Student: The target is a Dps family ferritin from Sulfobacillus: MSLRATRIEMPASTREQVVTLLNQRVAEVTDVWMQIKLAHWNVRGPHFQAYHTLFDTLADHLLEAQDALAERAATLGGEAGMPLGQMAQMANGPTWPMGVRQDRQVIILVADRLSHIANRIRQDIDETAAWGDAGTADLLTEISRQLDHDLWLVEAHGEA
The starting design is a 68-residue minibinder: SMLEEILEQDEEKFARLKARRESSLEKAKNAGGEKREELEEYAVMNERRMIRVARIIRKTKVRIALQQ

In silico complex, binder last:
Amino acid sequence: MSLRATRIEMPASTREQVVTLLNQRVAEVTDVWMQIKLAHWNVRGPHFQAYHTLFDTLADHLLEAQDALAERAATLGGEAGMPLGQMAQMANGPTWPMGVRQDRQVIILVADRLSHIANRIRQDIDETAAWGDAGTADLLTEISRQLDHDLWLVEAHGEA
Amino acid sequence: SMLEEILEQDEEKFARLKARRESSLEKAKNAGGEKREELEEYAVMNERRMIRVARIIRKTKVRIALQQ
């Protein structure tokens, strides 16, 4: 893989590592986004109205994160993202169990998916900082803060 | 409500992004060459994020208003 030339003062080997990590997380965030949309579309039960709106808002946060990750990869000279079929292969998180629609069950599934991606992003902060990319570590810190707060909110309204 | 808590967090996020953009632009005034360009690109990154977060904030405010 070759990077597009850039005036950013960061070694090409570092930029390659960061671009690879960012694109992996683009795929994973996209998968979680889709699963949260499945929750949003299908949830039923006494908490329907609150959860229907909550999940759509969480999906908005995931889409903002996806775009930020992809644009950082492009800024570093990489090709951001990949086709949907490849994203599905790269996303190694839990699979959404179709047919589950009861609000008390769905909220637990949502918490698990948010926890999965939040923990992955949190680890990335340390790695990208260690590689010498403070700008990406800062971006990941903000995404991690957002995901942690979203998870806390979901757990507070579920059986956390 | 959950939406009001989300709105507050997103507004705080917007403020942090704005502060980072402003700080980076201020540092760029005293830098030259490739360092200045790096600082300006970081400011652009935060500005793009501000735009996206602002859209989320507006959408959430509409959702809250519709619950009234």
Where do they meet?

Tutor: The binder's two helices lie across a mostly helical surface. The target offers acidic patches from Asp56 to Glu71 and at Asp138 and Glu142, along with His61, several leucines and a loop around Ile8. All structures and outcomes here are computed, not measured.

Student: Does E37D with R63L disrupt the binder's association with the target?

Tutor: No, predicted association is about the same. In binder helix 2, Glu37 rests against target Arg7, while Arg63 forms salt bridges with target Asp56 and Asp60 and hydrogen-bonds to Thr57. Both replacements only graze the target, but binder Lys59 gains a bridge to Asp56, which may compensate. The starting design remains the incumbent, the best so far.

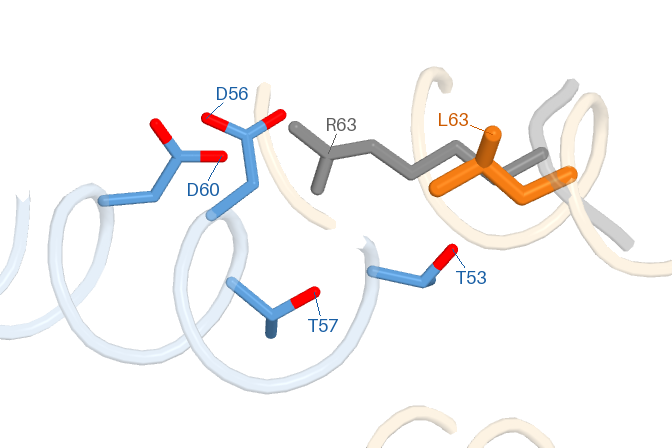
R63L near target Asp56, Thr57 and Asp60, with the old side chain gray, the new one orange and target residues blue. Throughout, dashed lines are the polar contacts of just the one model drawn; the text counts only contacts that most of the models share.

Student: Summarise the binding consequence of I56L with R63E.

Tutor: Reduced predicted binding. Binder Ile56, in helix 2, fits against target Asp60, His61 and Glu64. The variant cannot be placed reliably, so its contacts are unknown. Binder Glu63 might repel the target's aspartates where neutral leucine is tolerated, though reshaping position 56 could also matter.

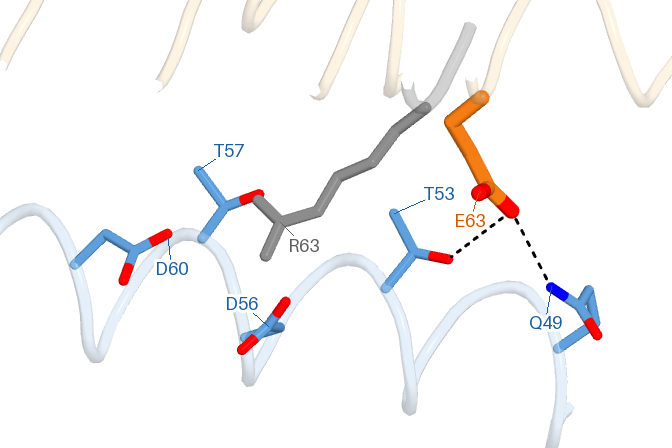
R63E beside target Asp56, Thr57 and Asp60.

Student: Tell me plainly whether D10N helps or harms binding.

Tutor: It harms predicted binding. Binder Asp10, in helix 1, touches and hydrogen-bonds to target His61. Asparagine's placement is uncertain, but it keeps roughly the same size without the charge, suggesting that the carboxylate matters.

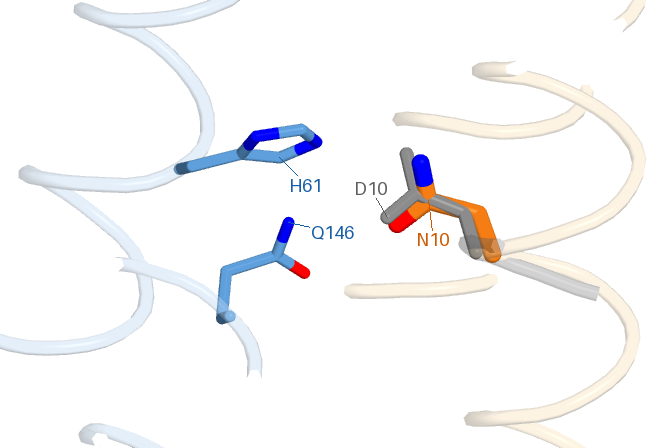
D10N with target His61 and Gln146.

Student: Pick the right word for binding with D10T and Y42F: stronger or weaker?

Tutor: Weaker, as modelled, with no dependable arrangement. Threonine removes the carboxylate facing target His61, and phenylalanine removes the hydroxyl linking binder Tyr42, in helix 2, to target Asp138. Either loss could contribute.

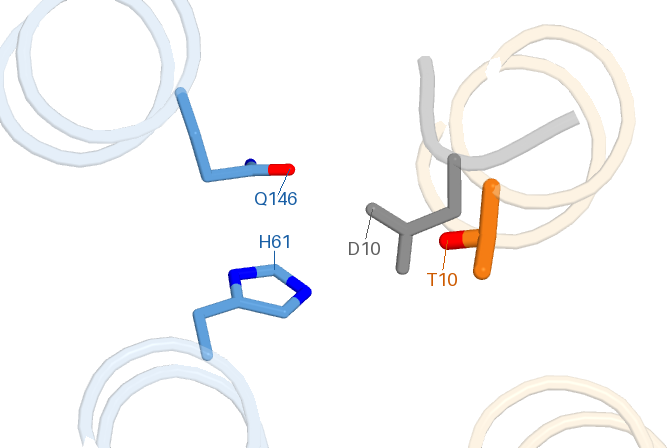
D10T near target His61 and Gln146.

Student: Would D10S with T60Q disrupt binding?

Tutor: Yes, predicted binding is severely disrupted. Binder Thr60, in helix 2, only brushes target Thr57, and neither replacement can be located confidently. Short, neutral serine may fail to engage target His61 as aspartate does, but the larger glutamine could share the blame.

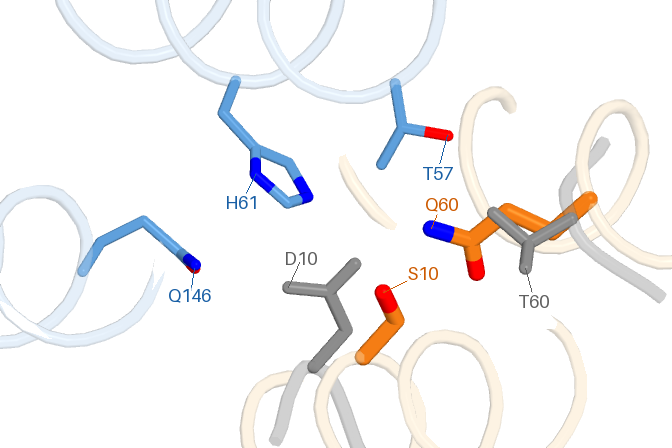
D10S and T60Q with target Thr57, His61 and Gln146.

Student: Is the K13A, R52M variant an improvement over the incumbent?

Tutor: No, it is predicted to be a large step backward. Binder Lys13 in helix 1 pairs with target Glu64, and binder Arg52 in helix 2 with target Glu64, Asp67 and Glu71. The new contacts are unresolved, but neutral side chains presumably leave this acidic patch poorly matched.

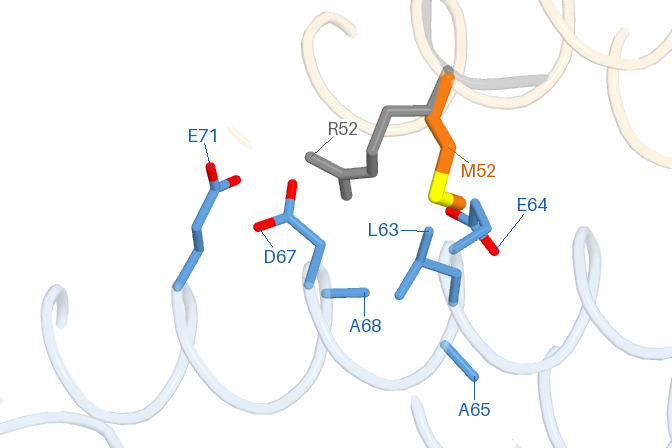
R52M, laid onto the earlier design's pose, near target Glu64, Asp67 and Glu71.

Student: Does R20T with I56T disrupt association?

Tutor: Yes, computed association suffers greatly, and no reliable pose emerges. Binder Arg20, in helix 1, bridges to target Asp138 and Glu142, which threonine cannot do. At binder position 56, threonine offers less nonpolar surface to target His61 and its neighbours. Both changes plausibly hurt.

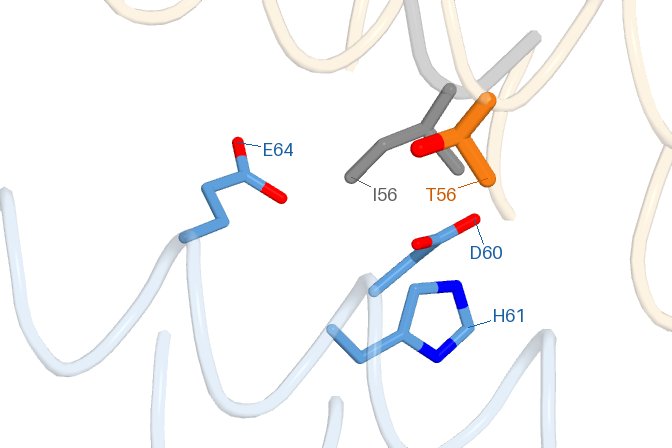
I56T beside target Asp60, His61 and Glu64.

Student: Summarise what L3V with R52P does to binding.

Tutor: Greatly reduced binding is predicted, with the geometry uncertain. Valine shortens binder Leu3, which meets target Thr53 from the start of helix 1. Proline removes the charge behind binder Arg52's salt bridges and, lacking a backbone amide hydrogen, may also distort helix 2.

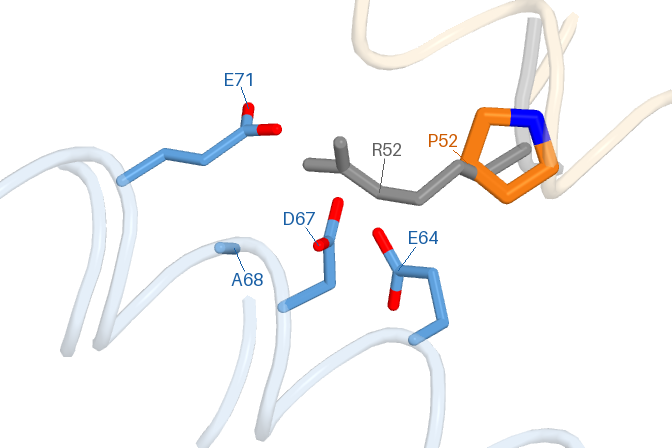
R52P near target Glu64, Asp67 and Glu71.

Student: Plainly, does R20K with Y42L help or harm?

Tutor: It helps predicted binding greatly. Binder Lys20 keeps the bridges to target Asp138 and Glu142 without arginine's close approach to the positive target Arg145. Binder Leu42 trades the hydrogen bond to Asp138 for packing against target Gly135, whose lack of a side chain leaves room. Binder Lys13 also gains a hydrogen bond to target Gln146, and binder Met45 settles against target Leu139. Less repulsion and a closer fit may both contribute. This variant becomes the incumbent.

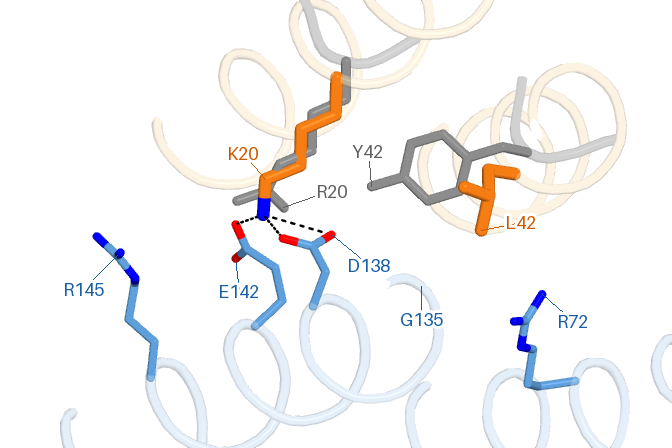
R20K and Y42L with target Gly135, Asp138, Glu142 and Arg145.

Student: Is binding stronger or weaker with E5S and D10L?

Tutor: Far weaker, by prediction. Binder Glu5, in helix 1, leans on target Leu153, and serine has less reach. Leucine cannot reproduce binder Asp10's hydrogen bond to target His61. These are possible causes only, since the variant's position is unclear.

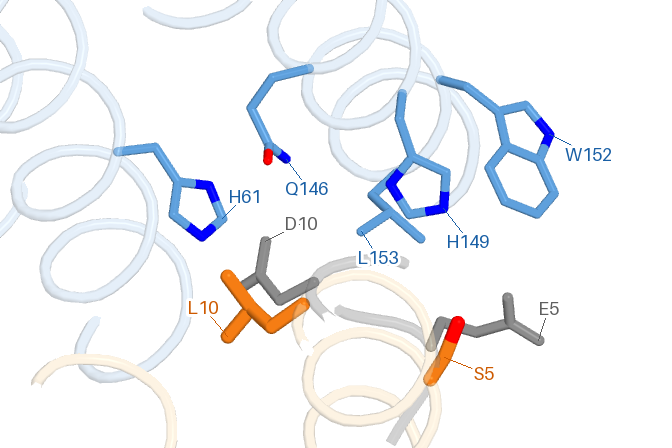
D10L and E5S with target His61, Gln146 and Leu153.

Student: Would M45H disrupt binding?

Tutor: Yes, modelled binding falls sharply. Binder Met45, in helix 2, lies against target Leu139; histidine keeps that contact and adds target Ala68. The contacts alone don't explain the loss. Perhaps a rigid, polar ring suits this nonpolar spot less than flexible methionine.

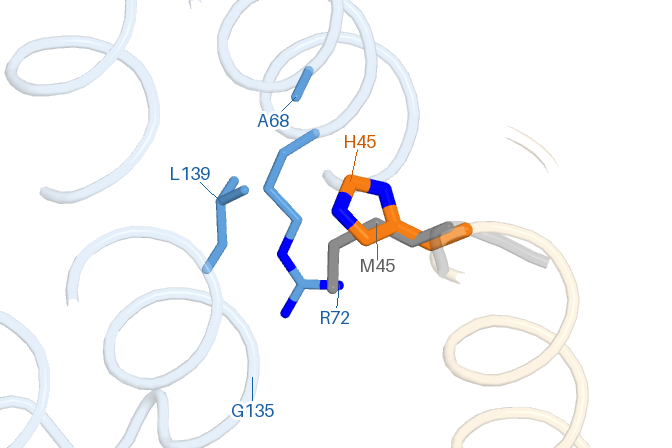
M45H beside target Ala68 and Leu139.

Student: Does L3S with R16Q improve on the incumbent?

Tutor: No, it is a large predicted setback. Binder Ser3 hardly reaches target Thr53. In helix 1, binder Gln16 loses arginine's bridge to target Glu142 and only skims target Arg145. The binder's Ile6, Ile56 and Arg63 also lose some packing, suggesting a broad loosening that a new bridge from binder Lys59 to target Asp56 cannot offset.

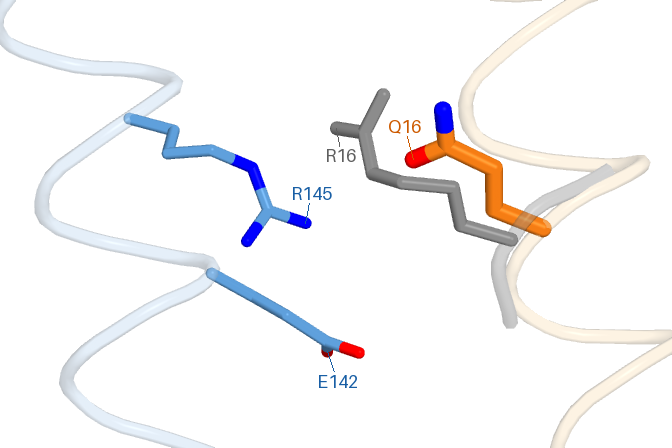
R16Q with target Glu142 and Arg145.

Student: Does Q9F disrupt association?

Tutor: No, it is predicted to promote association. Binder Gln9, in helix 1, contacts target His149, whereas phenylalanine spreads across target Arg145, Gln146 and His149. Its broad ring probably covers them better, since even polar side chains offer surfaces for packing. Q9F joins the incumbent.

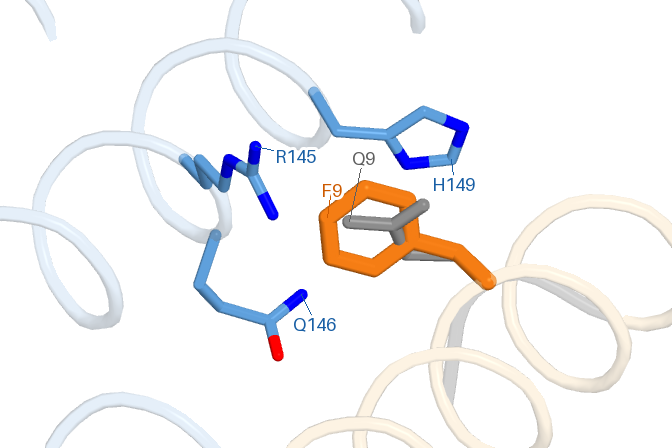
Q9F beside target Arg145, Gln146 and His149.

Student: Summarise the consequence of R16Y with I56S.

Tutor: Much reduced binding is expected. Tyrosine cannot supply binder Arg16's salt bridge to target Glu142, and serine lacks the bulk that binder Ile56 sets against target Asp60, His61 and Glu64. No trustworthy pose results, and the two effects cannot be separated.

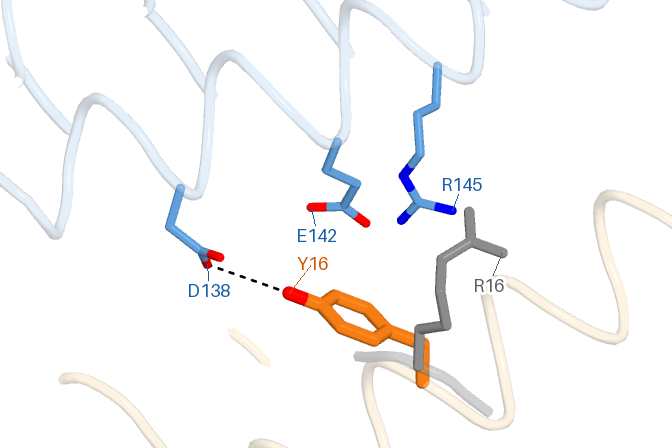
R16Y near target Asp138, Glu142 and Arg145.

Student: Tell me whether E5F with M45E helps or harms.

Tutor: It harms computed binding. Binder Phe5 touches target Leu153, as glutamate does. Binder Glu45 gives up methionine's contact with target Leu139 for a bridge to target Arg72 and a hydrogen bond to Thr75, while the binder's Met2, Lys20 and Arg63 lose some packing. The new polar contacts apparently don't repay those losses, though either substitution could be responsible.

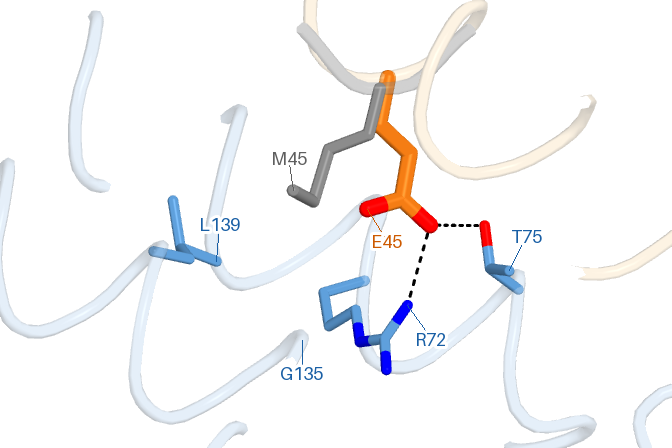
M45E with target Arg72, Thr75 and Leu139.

Student: Pick the word for E34G with L66E: stronger or weaker?

Tutor: Stronger, in the prediction. Binder Glu34, early in helix 2, sits against the target loop's like-charged Glu9. Glycine removes that charge and makes a backbone-to-backbone hydrogen bond with Glu9, while binder Glu37 and Glu38 gain packing on target Ile8. Binder position 66 has no lasting target contact before or after, so the loop is the likelier explanation, though neither substitution is isolated. Both are carried forward.

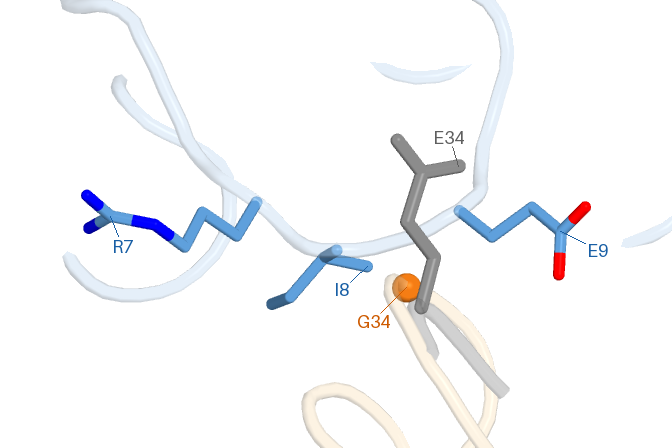
E34G beside target Arg7, Ile8 and Glu9.

Student: Is K13R an improvement over the incumbent?

Tutor: No, predicted binding is on par. Binder Arg13 keeps the bridge to target Glu64 and exchanges lysine's hydrogen bond to target Gln146 for packing. Either positive side chain seems to serve, and the incumbent keeps lysine.

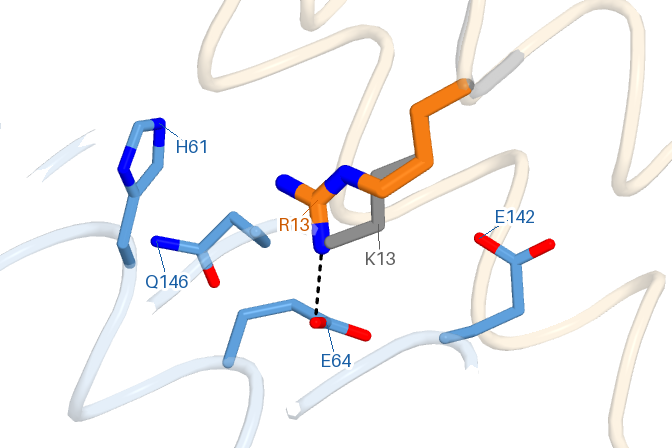
K13R with target Glu64 and Gln146.

Student: Which design is best overall?

Tutor: The one carrying Q9F, R20K, E34G, Y42L and L66E, with a confidently modelled interface and far better predicted binding than the start: SMLEEILEFDEEKFARLKAKRESSLEKAKNAGGGKREELEELAVMNERRMIRVARIIRKTKVRIAEQQ

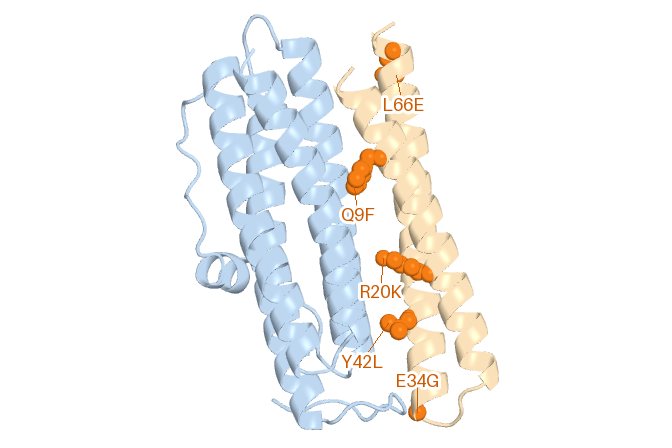
The final complex, with the target pale blue, the binder pale orange and side chains that differ from the start as orange spheres.

Student: What does this target want from a binder?

Tutor: The predictions favor positive side chains facing its acidic patches: binder Lys13 or Arg13 and Arg52 around target Glu64, and binder Arg16 and Lys20 around target Glu142. Binder Arg49 also bridges to Glu64 but is never varied, while binder Arg63 seems more dispensable. They favor binder Asp10 at target His61, since every variant replacing it fares worse.

For packing, they favor an aromatic ring at binder position 9 and nonpolar Leu42, Met45 and Ile56, with Gly34 beside the target loop. Only binder positions 9, 10, 13 and 45 are varied alone, so the other preferences are less certain. The predictions argue against placing acids opposite target acids, proline within a helix, and polar replacements at binder positions 45 and 56.